The target was a calmodulin-like protein from the lancelet Branchiostoma, possibly just one domain of it. The site was largely helical, with a patch of methionines and phenylalanines bordered by acidic residues. The binder was a nanobody, numbered here straight along its chain rather than by an antibody convention. Every structure and binding outcome was computed, and none came from an experiment.

The target sequence: MAGQLTDAQIAKMREQFVTFSQDGSGKVTADQMIQVYGALGIALSEEQKQEIRKAVLAVDPSGGPISADDYLARMQMTDSAMAAFKMFDKDNSGYIDKNEIIQGMAQLGMQVTEEEAEEMLQEADTDGDGRINYEEFAKTFQ

The starting nanobody: EVQLVESGGGVVQPGGSLRLSCVASRIWAVLHPKAWYRQTPGNQRDWLATIDLFGSTNYADSVKGRFTVSRDNAKNTVYLQMNSLRPEDTALYYCRDDVTGYWGQGTLVTVSS

A model of the two together, with the target as the first chain:
């Protein structure tokens, strides 16, 4: 998500989950989530609305309703996954190879062997092309 | 397979301190946000604190200022430093990987005089 919410916006979002939940549970559907953003004063494009719907489905495949905590955790994971991918994909090729796994893990303070990096690559590389694109990488965050 | 292992629980007097540890076995898990929860009998698990890959933290109001979450990436370990402990902090403490949803088996903290 392009904008990270401030602490004040997060607090207001939690209040608005209570306001927009119809059953008093503090859980909202995707449509109610769009209303929550409106109450925060944030205008959403149609693409952003669709991303919210996808995020709700990722938390709850039945389409909701979901809690503020689950939504915020999902958004934090998405932001963290993008930041982590950019840390590994230093040449902006759109892919992470085994050597980039080793280098990125070393940057985090974790020394991994060639064998460990190969295992990590094979775990994430669902299409078997020997490297990890963002979609495959993000699945390690789902 | 065991994915997360908590340790460091025990018996401590009010006002005391404990440090809990949570070790993850998967190398990729170092990238995952981790959270600490606690549970008393008959109740749901209560969220306490979260830490992400880059060390950014969030705390429940009930523990803010008394508990500190931290991480050591070289050991794939997350810690919960608990200070100024009170009898109401007595609970089974769990570590959770917020990506996979896996829980550790928990470590018991008892605060009693």
């Amino acid at each position: 998500m392009a904008g990270q919410l401030t602490d004040a916006q997060i607090a207001k979002m939690r209040e608005q989950f209570v306001t927009f939940s119809q059953d008093g549970s503090g859980k909202v559907t995707a449509d109610q989530m769009i209303q929550v953003y409106g109450a925060l004063g944030i205008a959403l494009s149609e693409e952003q609305k669709q991303e919210i719907r996808k995020a709700v489905l990722a938390v709850d495949p039945s389409g909701g309703p979901i809690s503020a905590d689950d939504y915020l955790a999902r958004m934090q994971m998405t932001d963290s996954a993008m930041a982590a991918f950019k840390m590994f994909d230093k040449d902006n090729s759109g892919y992470i190879d085994k050597n980039e796994i080793i280098q990125g893990m070393a940057q985090l303070g974790m020394q991994v062997t060639e064998e460990e990096a190969e295992e990590m690559l094979q775990e994430a590389d669902t299409d078997g092309d020997g490297r990890i694109n963002y979609e495959e990488f993000a699945k390690t965050f789902q | 397979e065991v994915q997360l292992v908590e340790s460091g629980g025990g018996v401590v007097q009010p006002g005391g301190s404990l440090r809990l540890s949570c070790v993850a076995s998967r190398i990729w898990a170092v990238l995952h946000p981790k959270a600490w929860y606690r549970q008393t009998p008959g109740n749901q698990r209560d969220w306490l604190a979260t830490i992400d890959l880059f060390g950014s933290t969030n705390y429940a109001d009930s523990v803010k200022g008394r508990f500190t979450v931290s991480r050591d990436n070289a050991k794939n370990t997350v810690y919960l430093q608990m200070n100024s402990l009170r009898p109401e902090d007595t609970a089974l403490y769990y570590c959770r990987d917020d990506v996979t949803g896996y829980w550790g088996q928990g470590t018991l903290v008892t605060v009693s005089s």

At the outset, the binder's CDR1 laid Ile27, Trp28, Val30 and Leu31 against the nonpolar patch, while its Arg26 formed a salt bridge with the target's Glu123. CDR2 and CDR3 added contacts nearby.

The first candidate, Leu31Phe with Leu53Arg, underperformed the starting design in predicted binding. In CDR1, Leu31 had rested against the target's Phe88, Met105, Phe137 and Phe141; in CDR2, Leu53 had met the target's Leu108. The variant could not be placed reliably, so crowding by the ring and a charge on a greasy surface were only possible explanations.

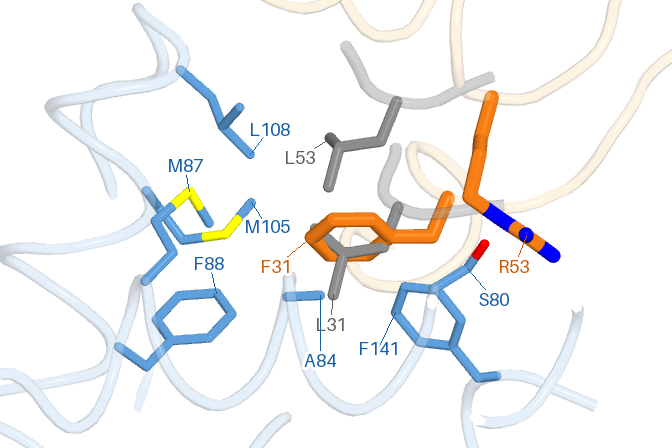
Leu31Phe and Leu53Arg near target Phe88, Met105 and Leu108, with old side chains gray, new ones orange and target residues blue. Each close-up shows one of several predicted models, with close polar atoms joined by dashes; the text follows the consensus of the predictions, so the two can differ.

With Leu31Glu and Asp52Leu, predicted affinity came out far behind the starting design. Asp52, in CDR2, had made no stable contact, and again no trustworthy pose emerged. Burying a carboxylate among the target's phenylalanines would be costly, which made Glu31 the likelier culprit.

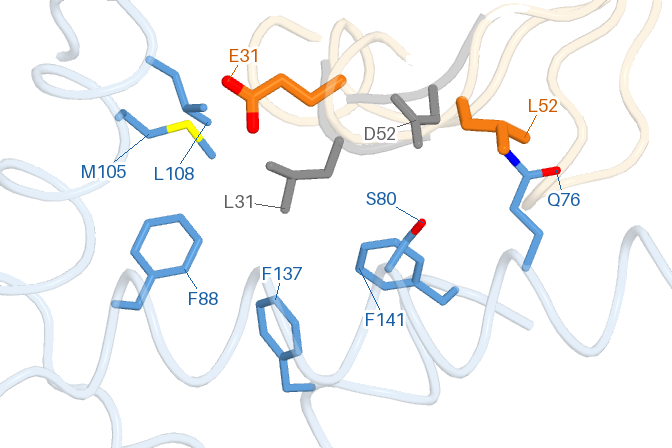
Leu31Glu and Asp52Leu, overlaid on the earlier pose, near target Gln76, Phe88 and Phe137.

Taken together, Trp28Met and His32Gln, both in CDR1, appeared to disfavor modelled binding. Trp28 had lain against the target's Met105, Met120, Ile132, Phe137 and Thr140 and hydrogen-bonded to the Met120 backbone, whereas His32 only grazed Thr140. The variant's position was uncertain, but losing the broad indole ring seemed the greater sacrifice.

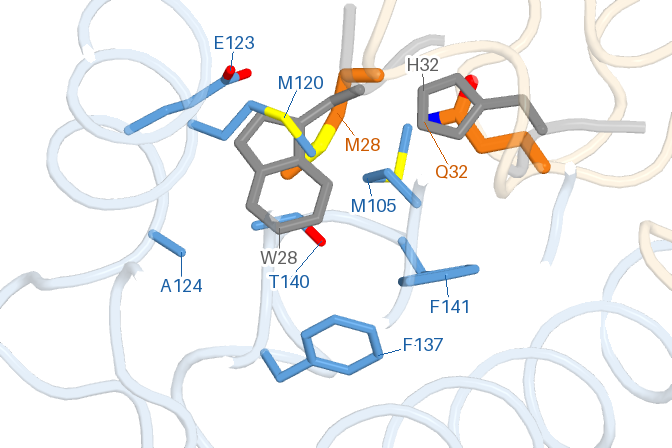
Trp28Met and His32Gln near target Met120, Phe137 and Thr140.

The Leu31Ile and Asp52Leu candidate outperformed the starting design in predicted binding and became the best design so far. Ile31 kept the target's phenylalanines but lost Met105, and Leu52 reached the target's Gln76. The binder's Pro33 also gained contacts with Met77 and Phe141. Since Leu52 had accompanied Glu31 too, the contrast pointed to a need for a nonpolar residue at 31.

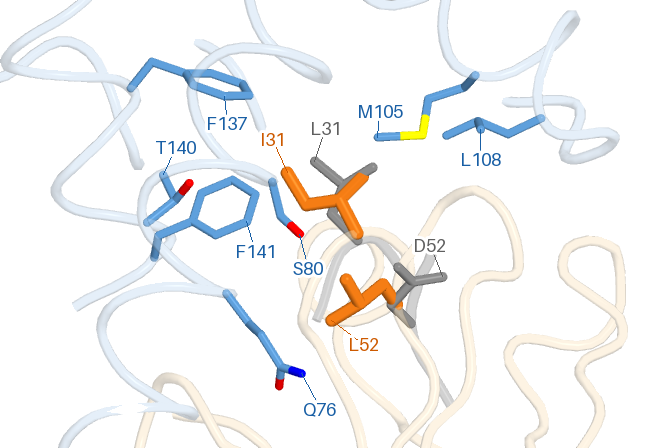
Leu31Ile and Asp52Leu near target Gln76, Phe137 and Phe141.

Set against that design, the computed affinity with Trp28Phe and Asp98Tyr came out far behind. Phe28 still met the target's Phe88, Met120 and Phe137, but lost Ile101, Met105, Glu123 and Ile132, along with the backbone hydrogen bond. In CDR3, Tyr98 only skimmed the surface, as aspartate had. A smaller ring lacking the indole NH probably served this pocket poorly.

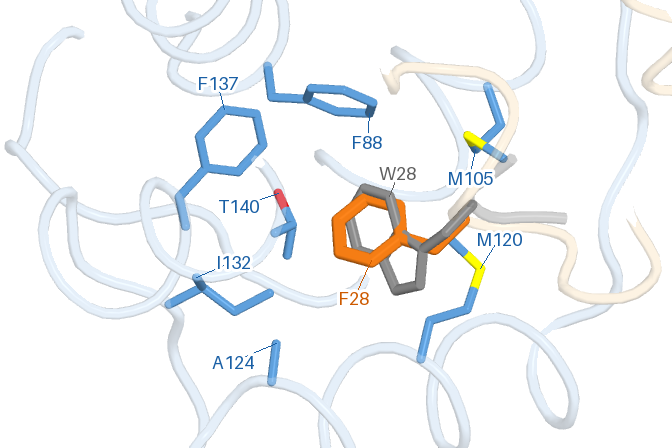
Trp28Phe near target Phe88, Met120 and Phe137.

As a pair, Trp28Asp and Leu53Ile were predicted to disfavor binding strongly, and the variant had no dependable pose. Isoleucine was a conservative replacement for a leucine touching the target's Ala84 and Leu108. Aspartate, however, swapped the large ring for a short, charged group near the target's Glu123, plausibly the more damaging change.

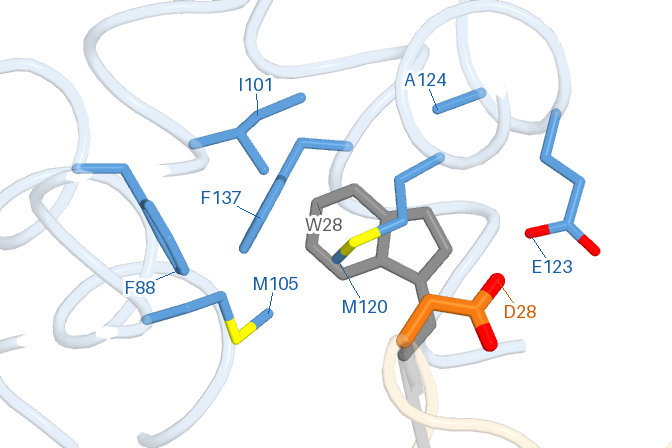
Trp28Asp, overlaid on the earlier pose, near target Met105, Met120 and Glu123.

The candidate with Leu53Val and Val99Ser surpassed the best design so far in predicted binding, and both substitutions were kept. Val53 held the target's Leu108 but released Ala84, while Ser99, in CDR3, held Phe141 but released Met77 and Gln142. Elsewhere, the binder's His32 gained Phe141, its Phe54 moved from Ala84 to Leu108, and its Pro33 shifted to Ser80. Smaller side chains may have let the loops resettle, though the contacts did not clearly explain the gain.

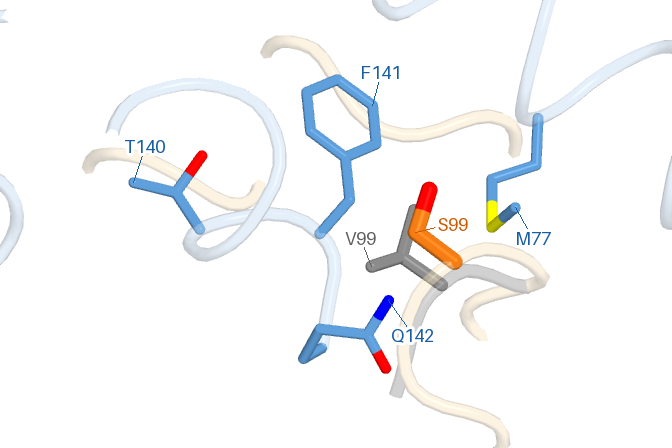
Val99Ser near target Met77, Phe141 and Gln142.

With Trp28Met and Thr100His, predicted affinity fell far behind that new best. Met28 retained only the target's Met120, without the hydrogen bond. In CDR3, His100 kept threonine's contact with the target's Gln142 and added a hydrogen bond to its backbone. That addition apparently could not offset a mostly vacated tryptophan pocket.

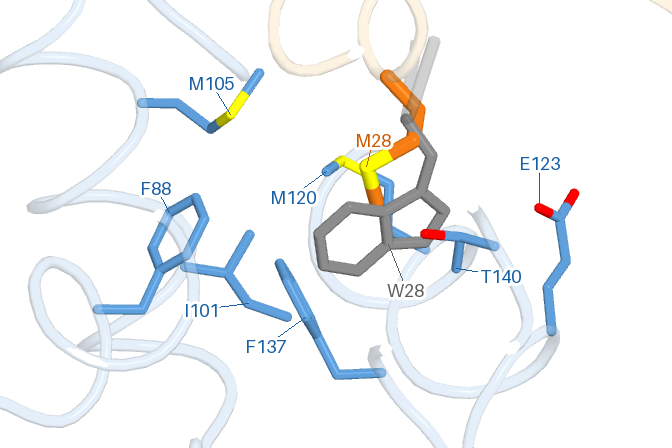
Trp28Met near target Met105, Met120 and Phe137.

Together, Ile27Leu and Phe54Leu appeared to weaken modelled binding. Leu27 met the target's Glu116 and Met120 just as isoleucine had. In CDR2, however, Phe54 had covered the target's Ala83, Met87 and Leu108, and leucine made no lasting contact there. This surface seemed to need the reach of the ring.

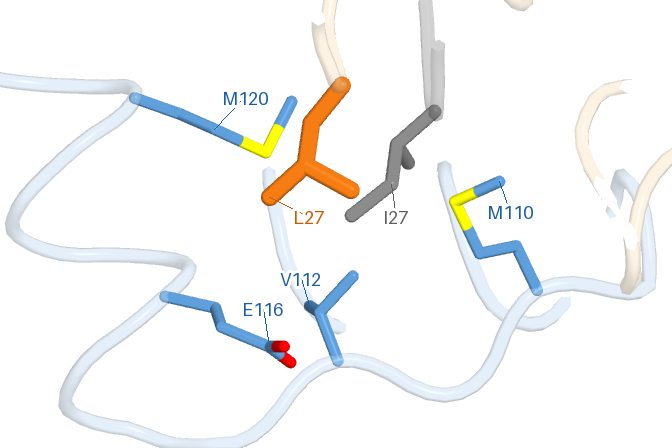
Ile27Leu near target Glu116 and Met120.

A candidate with the reversions Ile31Leu and Leu52Asp paralleled the best design so far in predicted binding and was not adopted. Leu31 recovered the target's Met105, while Asp52 only brushed Gln76 and Ser80. A gain and a loss may have cancelled, or both may have mattered little. Either way, the earlier advantage of Ile31 with Leu52 was no longer evident.

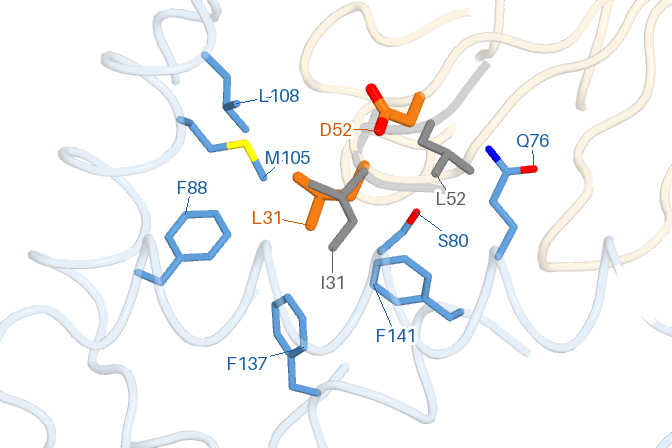
Ile31Leu and Leu52Asp near target Gln76, Phe88 and Met105.

The computed affinity with Asn58Pro and Arg96Gln came out behind the best design so far. In CDR2, Asn58 had been marginal, and proline settled against the target's Ala73. In CDR3, glutamine lost the faint contact Arg96 had made with that alanine. The binder's framework Trp47 also left the target's Arg14. Backbone strain or the lost positive charge might have contributed, but the contacts left the cause open.

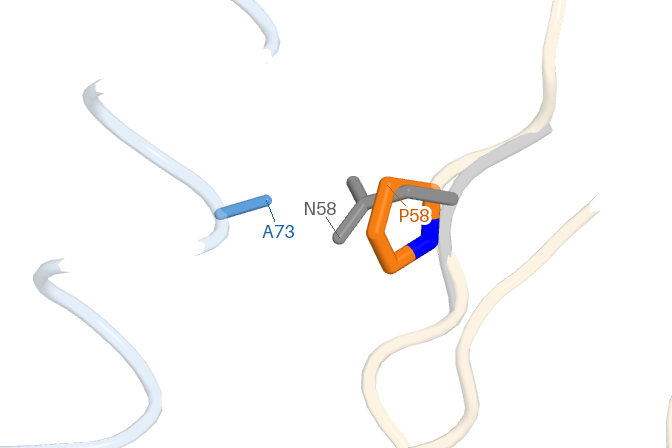
Asn58Pro beside target Ala73, with the old binder overlaid on the new pose.

In combination, Trp28Gln and Thr57Asn were predicted to disfavor binding heavily. Gln28 touched the target's Met120 and hydrogen-bonded to Glu123, but left the rest of the pocket. In CDR2, Asn57 lost only a glancing contact with the target's Asp7. A polar bond at the rim was apparently a poor trade for burying tryptophan.

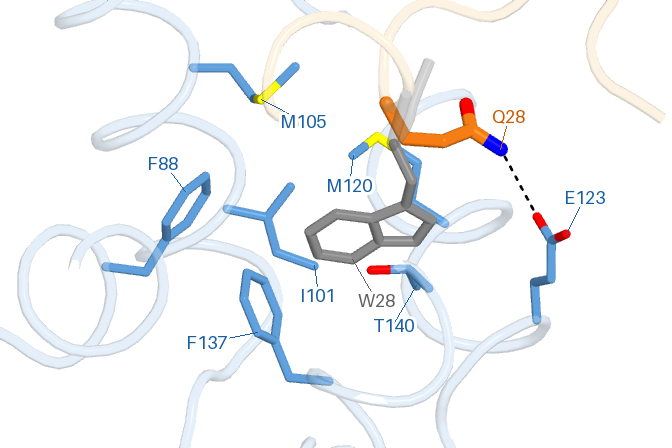
Trp28Gln near target Met120, Glu123 and Phe137.

The Pro33Val and Phe54Ser candidate trailed the best design so far in predicted binding. In CDR1, Val33 loosened proline's contact with the target's Ser80, and Ser54 gave up Ala83, Met87 and Leu108. Serine was presumably too small and polar for that patch, although removing proline could also have relaxed the loop.

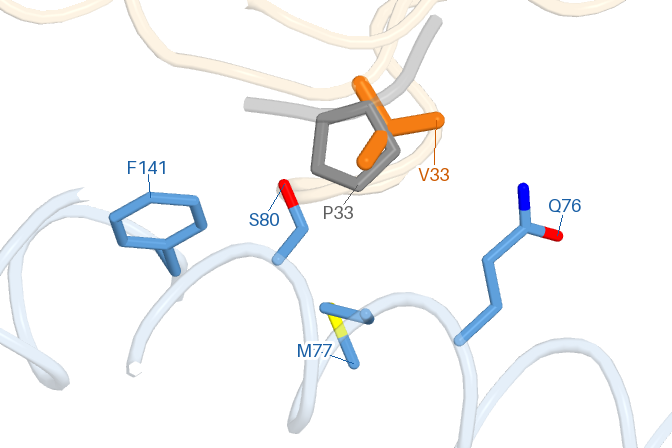
Pro33Val near target Met77 and Ser80.

With Leu52His and Phe54Ser, modelled affinity also came out behind. His52 lost the target's Gln76 and scarcely reached Ser80, while Ser54 again had no steady partner. The shared serine strengthened the case for phenylalanine at 54, though it was never tested alone.

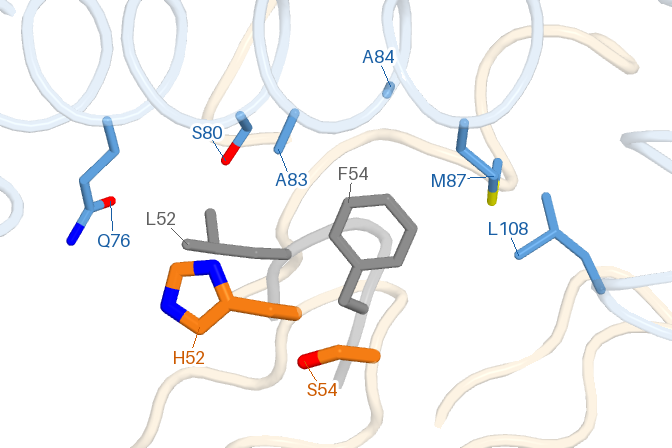
Phe54Ser and Leu52His near target Gln76, Ala83, Met87 and Leu108.

Taken together, Ile31Leu and Thr100Asn appeared to favor predicted binding, and both were carried forward. Leu31 kept the target's phenylalanines and added Ala84 and Met105, while Asn100 stayed against Gln142. The binder's Arg96 gained a salt bridge to the target's Asp70, and its Arg26 a hydrogen bond to the Thr140 backbone. Leucine may have filled the pocket better, but its earlier return alongside Asp52 had brought no net gain, so it could not take sole credit.

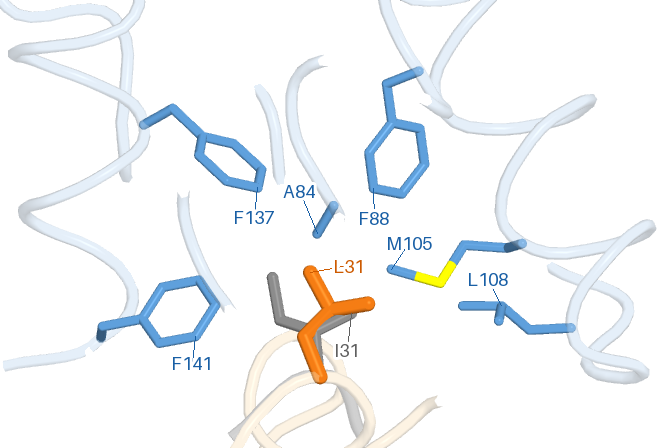
Ile31Leu near target Ala84, Phe88, Met105 and Phe141.

That candidate was the best overall, predicted to bind far better than the start, with moderate confidence in its interface. It differed from the start by Asp52Leu, Leu53Val, Val99Ser and Thr100Asn.

The final sequence: EVQLVESGGGVVQPGGSLRLSCVASRIWAVLHPKAWYRQTPGNQRDWLATILVFGSTNYADSVKGRFTVSRDNAKNTVYLQMNSLRPEDTALYYCRDDSNGYWGQGTLVTVSS

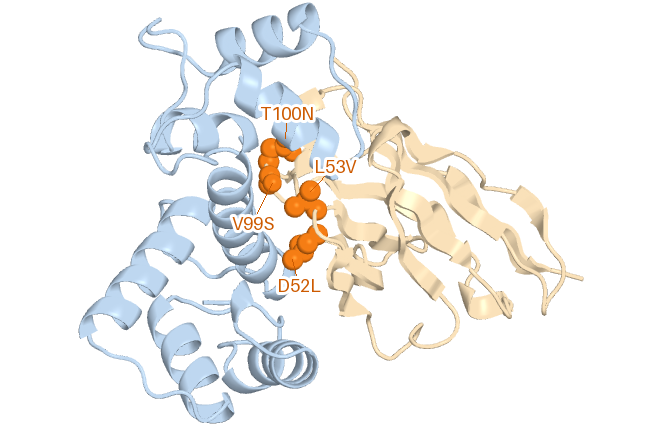
The final complex, with the target pale blue, the binder pale orange and side chains that differ from the start as orange spheres.

For this target, the predictions favored a hydrophobic CDR1 anchor. They wanted tryptophan at binder position 28, filling the pocket around the target's Met105, Met120 and Phe137 and bonding to the backbone, and leucine or isoleucine at 31, against its phenylalanines. Phenylalanine at 54 extended the interface across the target's Ala83, Met87 and Leu108. At the edges, the binder's Arg26 and Arg96 paired with acidic target residues. Leu52, Val53, Ser99 and Asn100 belonged to the favored combination, though none was isolated and Leu52 ended without a clear contact. The predictions argued against replacing Trp28, putting a charge at 31 or shrinking Phe54, and new hydrogen bonds at the rim did not make up for lost nonpolar packing.